Side-chain substitutions in a minibinder against a Pseudonocardia PE domain-containing protein

The target is a PE domain-containing protein from Pseudonocardia.

Target sequence, which may be a single domain of the protein: MVSSRTATTPDDVVADLPPQQWNSDTAVSYEAAQEAINEVLACYVALLEREGTKPAPHRERIEDLRARIADCAHQQRVLSPKYSGELATVRGSYSRRLAELRDELG

Starting binder sequence: GVRFDVKEEEKGDSKVSVLVVLDEDEGVTTVIIVINFRGRVKVFMFNRPAAPNVDVEIRVEEEEDGVSATVIVTDLDTGEVLLDVTVTHN

A model of the two together, with the target as the first chain:
Amino acid sequence: MVSSRTATTPDDVVADLPPQQWNSDTAVSYEAAQEAINEVLACYVALLEREGTKPAPHRERIEDLRARIADCAHQQRVLSPKYSGELATVRGSYSRRLAELRDELG
Amino acid sequence: GVRFDVKEEEKGDSKVSVLVVLDEDEGVTTVIIVINFRGRVKVFMFNRPAAPNVDVEIRVEEEEDGVSATVIVTDLDTGEVLLDVTVTHN
């Protein structure tokens, strides 16, 4: 749930789903793709935190993780419920990446 | 280029991370709020016009069945409050 005292923009709260007047299969697919991106992003944040707490953090690794997080944010901004094939592709690739990242986090 | 800042706050079983990502090429500042409540993670994103100099305030309130985070982002160059939201995870 989000409660805001500032003016919101159309791009705020990328997890807001379209009204129930939409095709329910499309709305579910969009939400699933957004959730996959969110989960991958959370894993990157966890890895970034772990690297930052090391005695000698690797600068190149930190910059890569930051770039990955920025990529997740960009993907979420541009994701559209209009193209169901793209939604499935994004969900699939992010779900695959999520499994890899969960293995890395142990 | 892209610039990245992180601020964190912990309370009880909750950890709230606020990431501010400035993308100068797109002219966008993205505020990412990550709430980890008892191992369950939820992510919230907010996009604003690019703001290279911001202050971030985080207040965390933990309840029996959940946690809420109030995040205020202020543009230090203009004094404008870019974000003042409360997000909840349970």

All structures and outcomes described here are computed predictions, judged at the binding interface, and none is measured.

The first step changes binder Glu8 to Val. In the starting design, which serves as the initial reference, this glutamate lies on the first strand, close to the like charge of target Glu49. The substitution is predicted to strengthen binding, and the variant becomes the reference. Val8 only grazes Glu49, so the benefit probably comes from relief of charge repulsion. Elsewhere, binder Arg48 gains a hydrogen bond to the backbone of target Ala7, and binder Met45 loses contact with target Leu41.

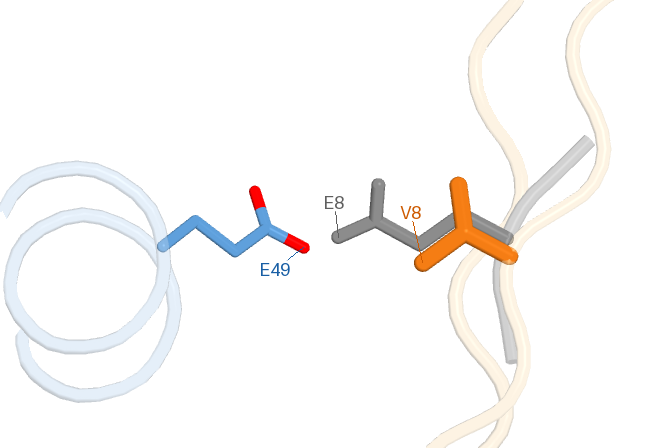
Binder Glu8 to Val beside target Glu49, with the old side chain gray, the new one orange and target residues blue, as in all close-ups. Throughout, dashed lines are the polar contacts of just the one model drawn; a bond that most other predictions lack is treated as absent in the text.

The next step changes binder Leu19 to Arg on the second strand, where the leucine rests against target Val45 and Ile69. What this produces in the prediction is much weaker binding, and the leucine stays. The variant cannot be placed on the target with confidence. A likely reason is that a charged group gives up its water at considerable cost on so nonpolar a patch.

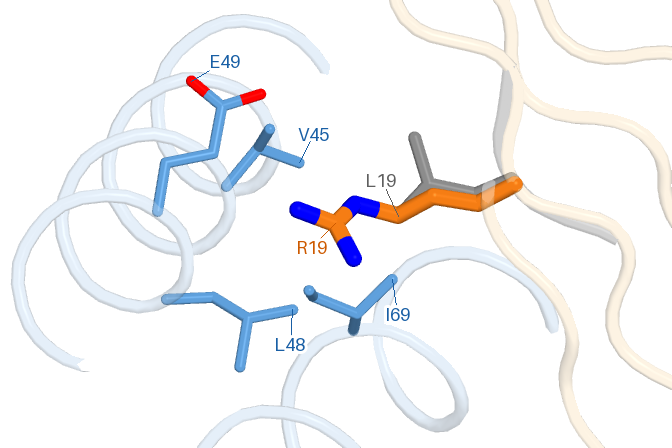
Binder Leu19 to Arg, laid onto the reference pose, with target Val45, Leu48, Glu49 and Ile69.

On the binder's seventh strand, Thr88 to Tyr replaces a residue that touches target Met1 and shares a backbone hydrogen bond with it. Set against the reference, the variant is about equal in predicted binding and is not kept. Tyr88 preserves both interactions, plausibly because backbone pairing depends little on the side chain. Binder Met45, Phe46 and Asn47 lose contacts with target Val13, Asp12 and Asp11, respectively, at no evident cost.

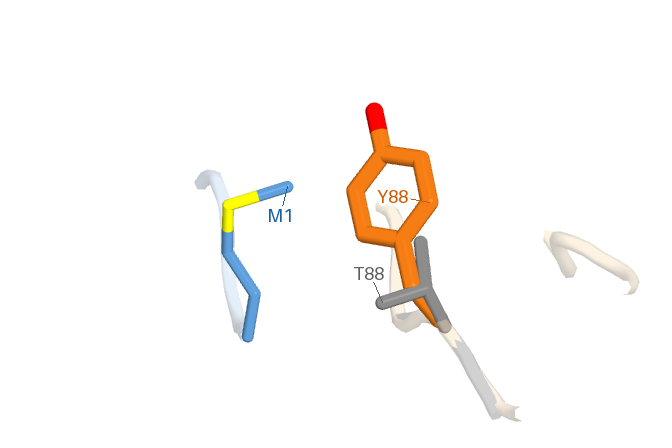
Binder Thr88 to Tyr beside target Met1.

Two binder substitutions then come together, Phe4 to Glu and Phe44 to Ile. Phe4, on the first strand, lies against target Leu48, Arg66 and Ile69, while Phe44, on the fourth, touches target Val2. The pair greatly weakens predicted binding and is dropped. No reliable arrangement of the complex emerges. Exchanging a well-packed aromatic ring for a carboxylate is a plausible cause, but the two effects cannot be separated here.

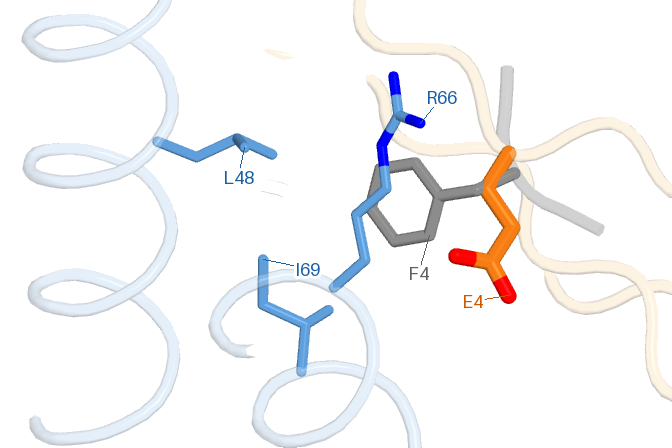
Binder Phe4 to Glu with target Leu48, Arg66 and Ile69.

The following step changes binder Phe4 to Arg alone, taking the same ring away from target Leu48, Arg66 and Ile69. The computed result is far weaker binding, again without a dependable pose, and Phe4 is retained. This position appears to need a nonpolar surface, and arginine may also be repelled by target Arg66.

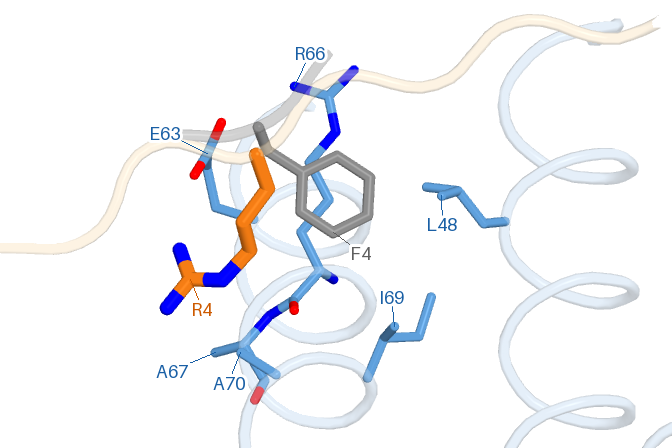
Binder Phe4 to Arg with target Leu48, Glu63, Arg66, Ala67, Ile69 and Ala70.

Binder Val41 to Thr alters a fourth-strand residue that only brushes target Ala42. The variant's modelled binding is essentially indistinguishable from that of the reference, which stands. Thr41 makes the same light contact, and binder Met45 regains target Leu41. Threonine has nearly the shape of valine, and its hydroxyl is presumably tolerated because the contact is so marginal.

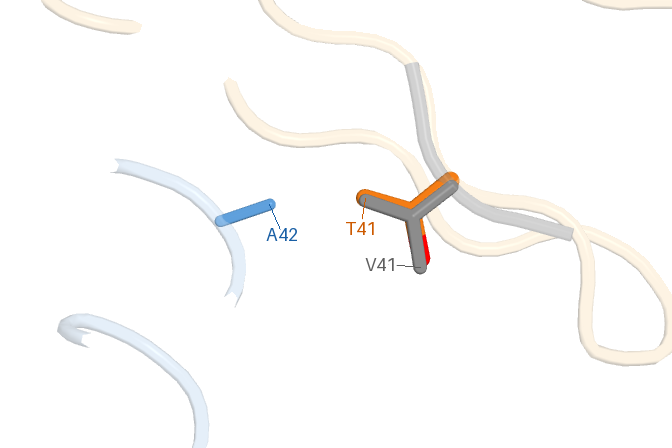
Binder Val41 to Thr beside target Ala42.

Binder Asp23 to Glu is next combined with Val41 to Arg. Asp23, on the second strand, is just in reach of target Arg77, as Val41 is of target Ala42. Together the substitutions are predicted to weaken binding severely, and neither is kept. With no trustworthy pose, there are no contacts to explain the loss. Either the longer acid or the bulky arginine could be responsible.

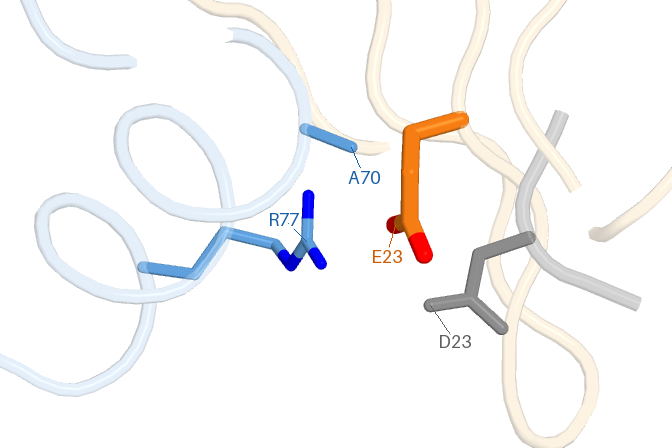
Binder Asp23 to Glu, laid onto the reference pose, with target Ala70 and Arg77.

On the binder's third strand, Asn36 to Arg replaces a residue with no consistent target contact. This yields tighter predicted binding, and Arg36 joins Val8 in the reference. The arginine donates a hydrogen bond to the backbone of target Ala42, suggesting that its length spans a gap that asparagine cannot. Binder Met45 also settles against target Leu41, while binder Asn47 gives up a hydrogen bond to target Arg77.

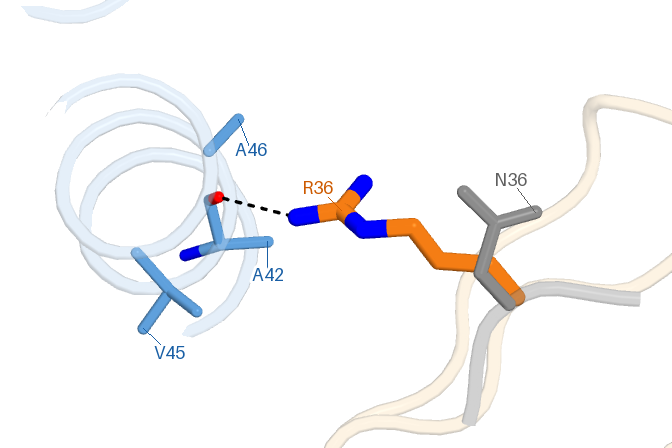
Binder Asn36 to Arg with target Ala42, Val45 and Ala46.

Binder Glu26 to Asp shortens a loop residue that forms a hydrogen bond with target His74 and a salt bridge with target Arg77. Compared with the reference, the variant is far inferior in computed binding and is set aside. Its position on the target is uncertain. Since the charge is conserved, reach is the likely issue: with one methylene fewer, the carboxylate may fall short of its partners.

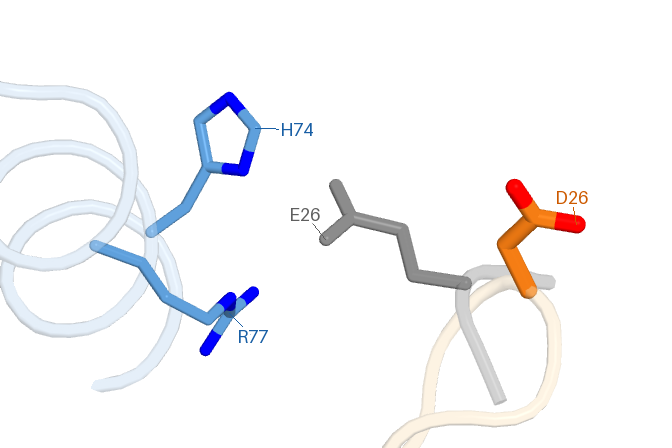
Binder Glu26 to Asp, laid onto the reference pose, with target His74 and Arg77.

The next substitution is binder Phe46 to Asn, on the fourth strand, where the ring touches target Val2. It sharply weakens predicted binding and is not adopted. No convincing pose is found, so the cause is unclear. The Val2 contact may play a part, or asparagine, which is a poor strand former, may unsettle the binder's sheet.

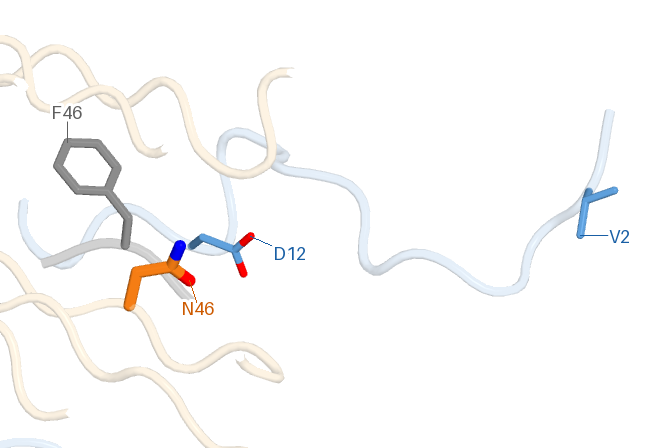
Binder Phe46 to Asn with target Val2 and Asp12.

Binder Val6 to Met is then paired with Phe46 to Gln. Val6, on the first strand, has no lasting contact with the target, and Phe46 still meets target Val2. What the pair produces is tighter modelled binding, and both substitutions enter the reference. The pose shifts, Met6 lies against target Leu48 and Glu49, and Gln46 has no steady partner on the target. The added methionine packing is a plausible source of the gain, although neither substitution is tested alone. An aromatic ring at position 46 is evidently dispensable in this setting, and glutamine may suit the strand better than asparagine does.

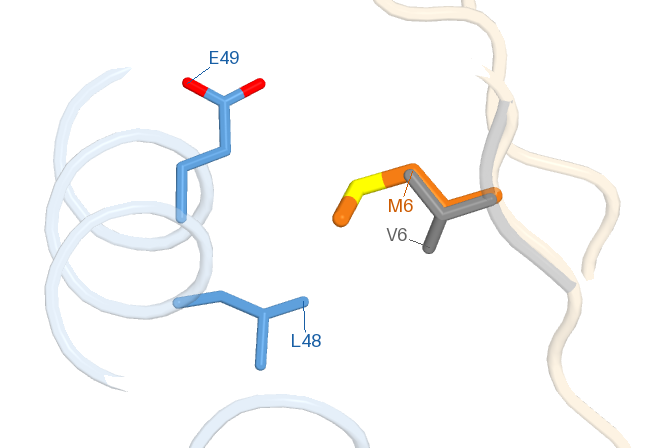
Binder Val6 to Met with target Leu48 and Glu49.

Another double step changes binder Arg36 to Leu and Asn47 to Gln. Arg36 bonds to the backbone of target Ala42, and Asn47, on the fourth strand, leans on target Arg77. Against the reference, predicted binding proves much inferior, and both are discarded. In a shifted pose, Leu36 has no stable target contact and Gln47 scarcely reaches Arg77. Binder Val34 gains target Ala42, but binder Val21, Asp23 and Glu26 lose their respective interactions with target Ala70, Arg77 and His74. Either substitution could have set off this wider disturbance.

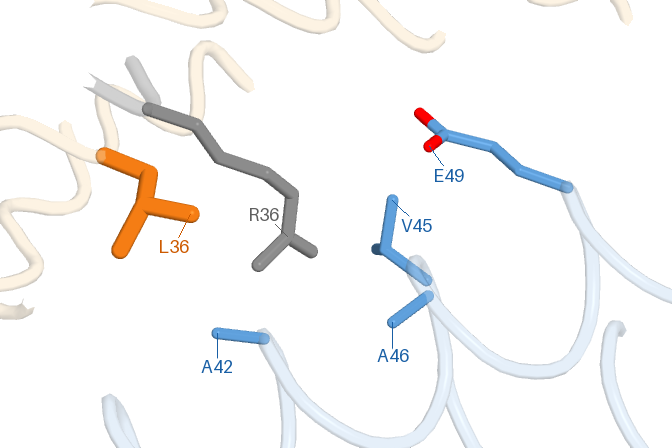
Binder Arg36 to Leu with target Ala42, Val45, Ala46 and Glu49.

Binder Asp23 to Gln and Val43 to Gln follow together. In the current reference, Asp23 forms a salt bridge with target Arg77, and Val43, on the fourth strand, sits against target Asn38. The pair is expected to weaken binding greatly and is not carried forward. The pose shifts, with Gln23 hydrogen bonded to target Arg77 and Gln43 to target Gln76. Binder Ile32 and Arg36 gain contacts with target Ala73 and Ala46. However, binder Phe4 leaves target Leu48, binder Val21 leaves target Ala70, and binder Lys15 loses its salt bridge to target Glu49. The new hydrogen bonds apparently do not repay the lost packing and charge pairing.

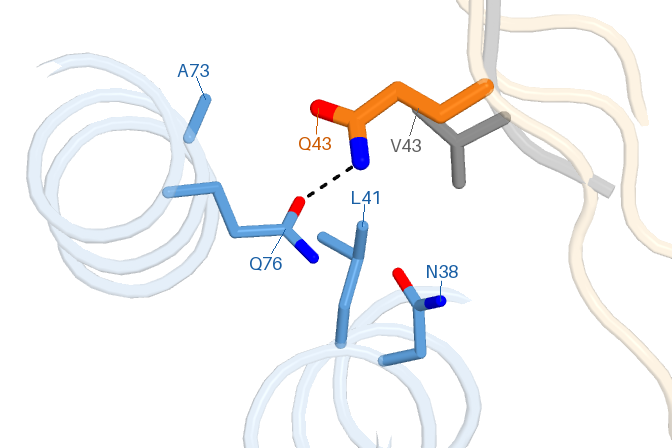
Binder Val43 to Gln, with the reference binder laid onto the variant's pose, beside target Asn38, Leu41, Ala73 and Gln76.

Binder Val21 to Met lengthens a second-strand side chain that rests on target Ala70. The prediction is much weaker binding, so the valine remains. Met21 still contacts Ala70, but the binder moves: its Asp23 salt bridge and Val28 packing with target Arg77 disappear, as does its Glu26 hydrogen bond to target His74. The larger residue probably acts as a wedge where the two surfaces already fit closely.

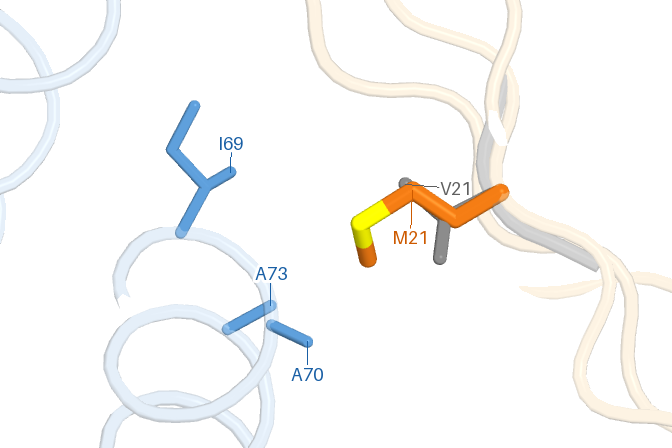
Binder Val21 to Met, with the reference binder laid onto the variant's pose, beside target Ile69, Ala70 and Ala73.

Binder Leu19 to Lys returns to the leucine that covers target Val45 and Ile69. The variant's computed binding falls far below that of the reference, which is kept. The binder takes a different pose, in which Lys19 forms hydrogen bonds with target Tyr30 and the backbone of target Gln76 and Leu79. As with arginine at this position, the nonpolar patch seems unable to accommodate a charge.

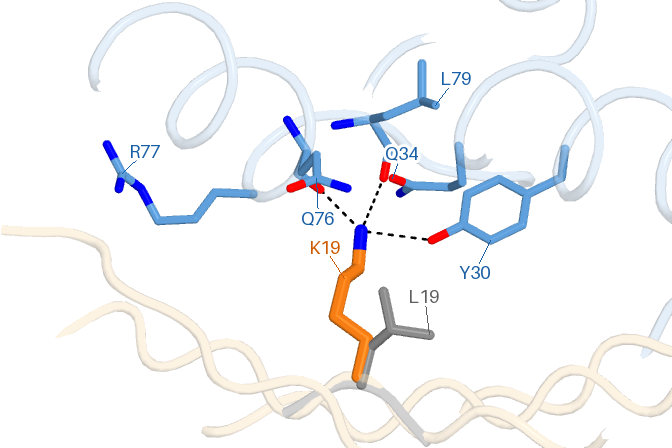
Binder Leu19 to Lys, with the reference binder laid onto the variant's pose, beside target Tyr30, Gln34, Gln76, Arg77 and Leu79.

Binder Asn47 to Leu exchanges the amide lying against target Arg77 for a hydrocarbon of similar size. It strongly weakens predicted binding and is not retained. Leu47 still touches Arg77, and in the shifted pose binder Val8 and Arg36 gain packing with target Glu49 and Ala42. Yet the interactions of binder Asp23 and Val28 with Arg77 are lost, along with that of binder Glu26 with target His74. A small polar residue here may help hold Arg77 where its other partners can reach it.

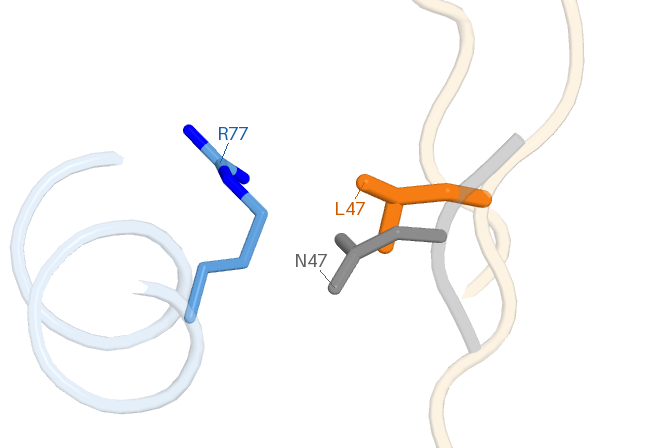
Binder Asn47 to Leu beside target Arg77.

The best design of the series carries Val6 to Met, Glu8 to Val, Asn36 to Arg and Phe46 to Gln. It ranks far above the start in predicted binding, and its interface is modelled with confidence.

Its sequence is: GVRFDMKVEEKGDSKVSVLVVLDEDEGVTTVIIVIRFRGRVKVFMQNRPAAPNVDVEIRVEEEEDGVSATVIVTDLDTGEVLLDVTVTHN

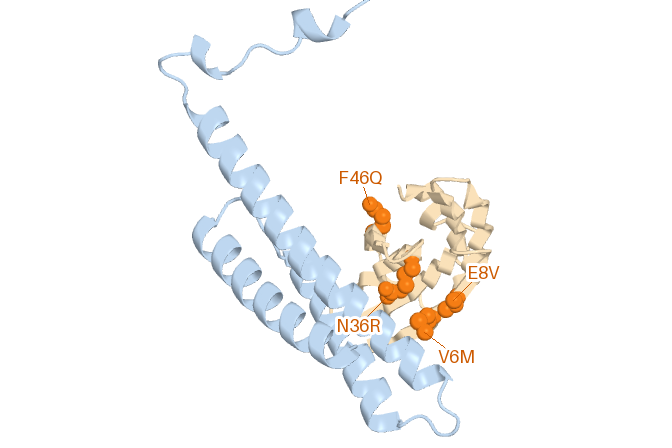
The whole final complex, with the target pale blue, the binder pale orange and the side chains that differ from the start shown as orange spheres.

Against this target, the predictions favor a sheet that lays nonpolar side chains across the helical surface. Binder Phe4 and Leu19 are central, together covering target Val45, Leu48 and Ile69, and Met6 extends that cover. Binder Ile32, Val34 and Met45 add packing around target Leu41 and Val45, though they are not varied here. A compact residue such as valine is favored at binder position 21, opposite target Ala70.

Around this core, the predictions favor polar groups of matching charge and length. Target Arg77 and His74 are served by binder Asp23, Glu26, Val28, Thr30 and Asn47, with the full reach of glutamate preferred at position 26 and the small amide at position 47. Target Glu49 pairs with binder Lys15 and Ser17, and a long hydrogen bond donor at binder position 36 reaches the backbone of target Ala42. The predictions disfavor an acid at binder position 8, a charge at position 4 or 19, extra bulk at position 21, and changes that gain a local contact while pulling the binder away from its network around target Arg77.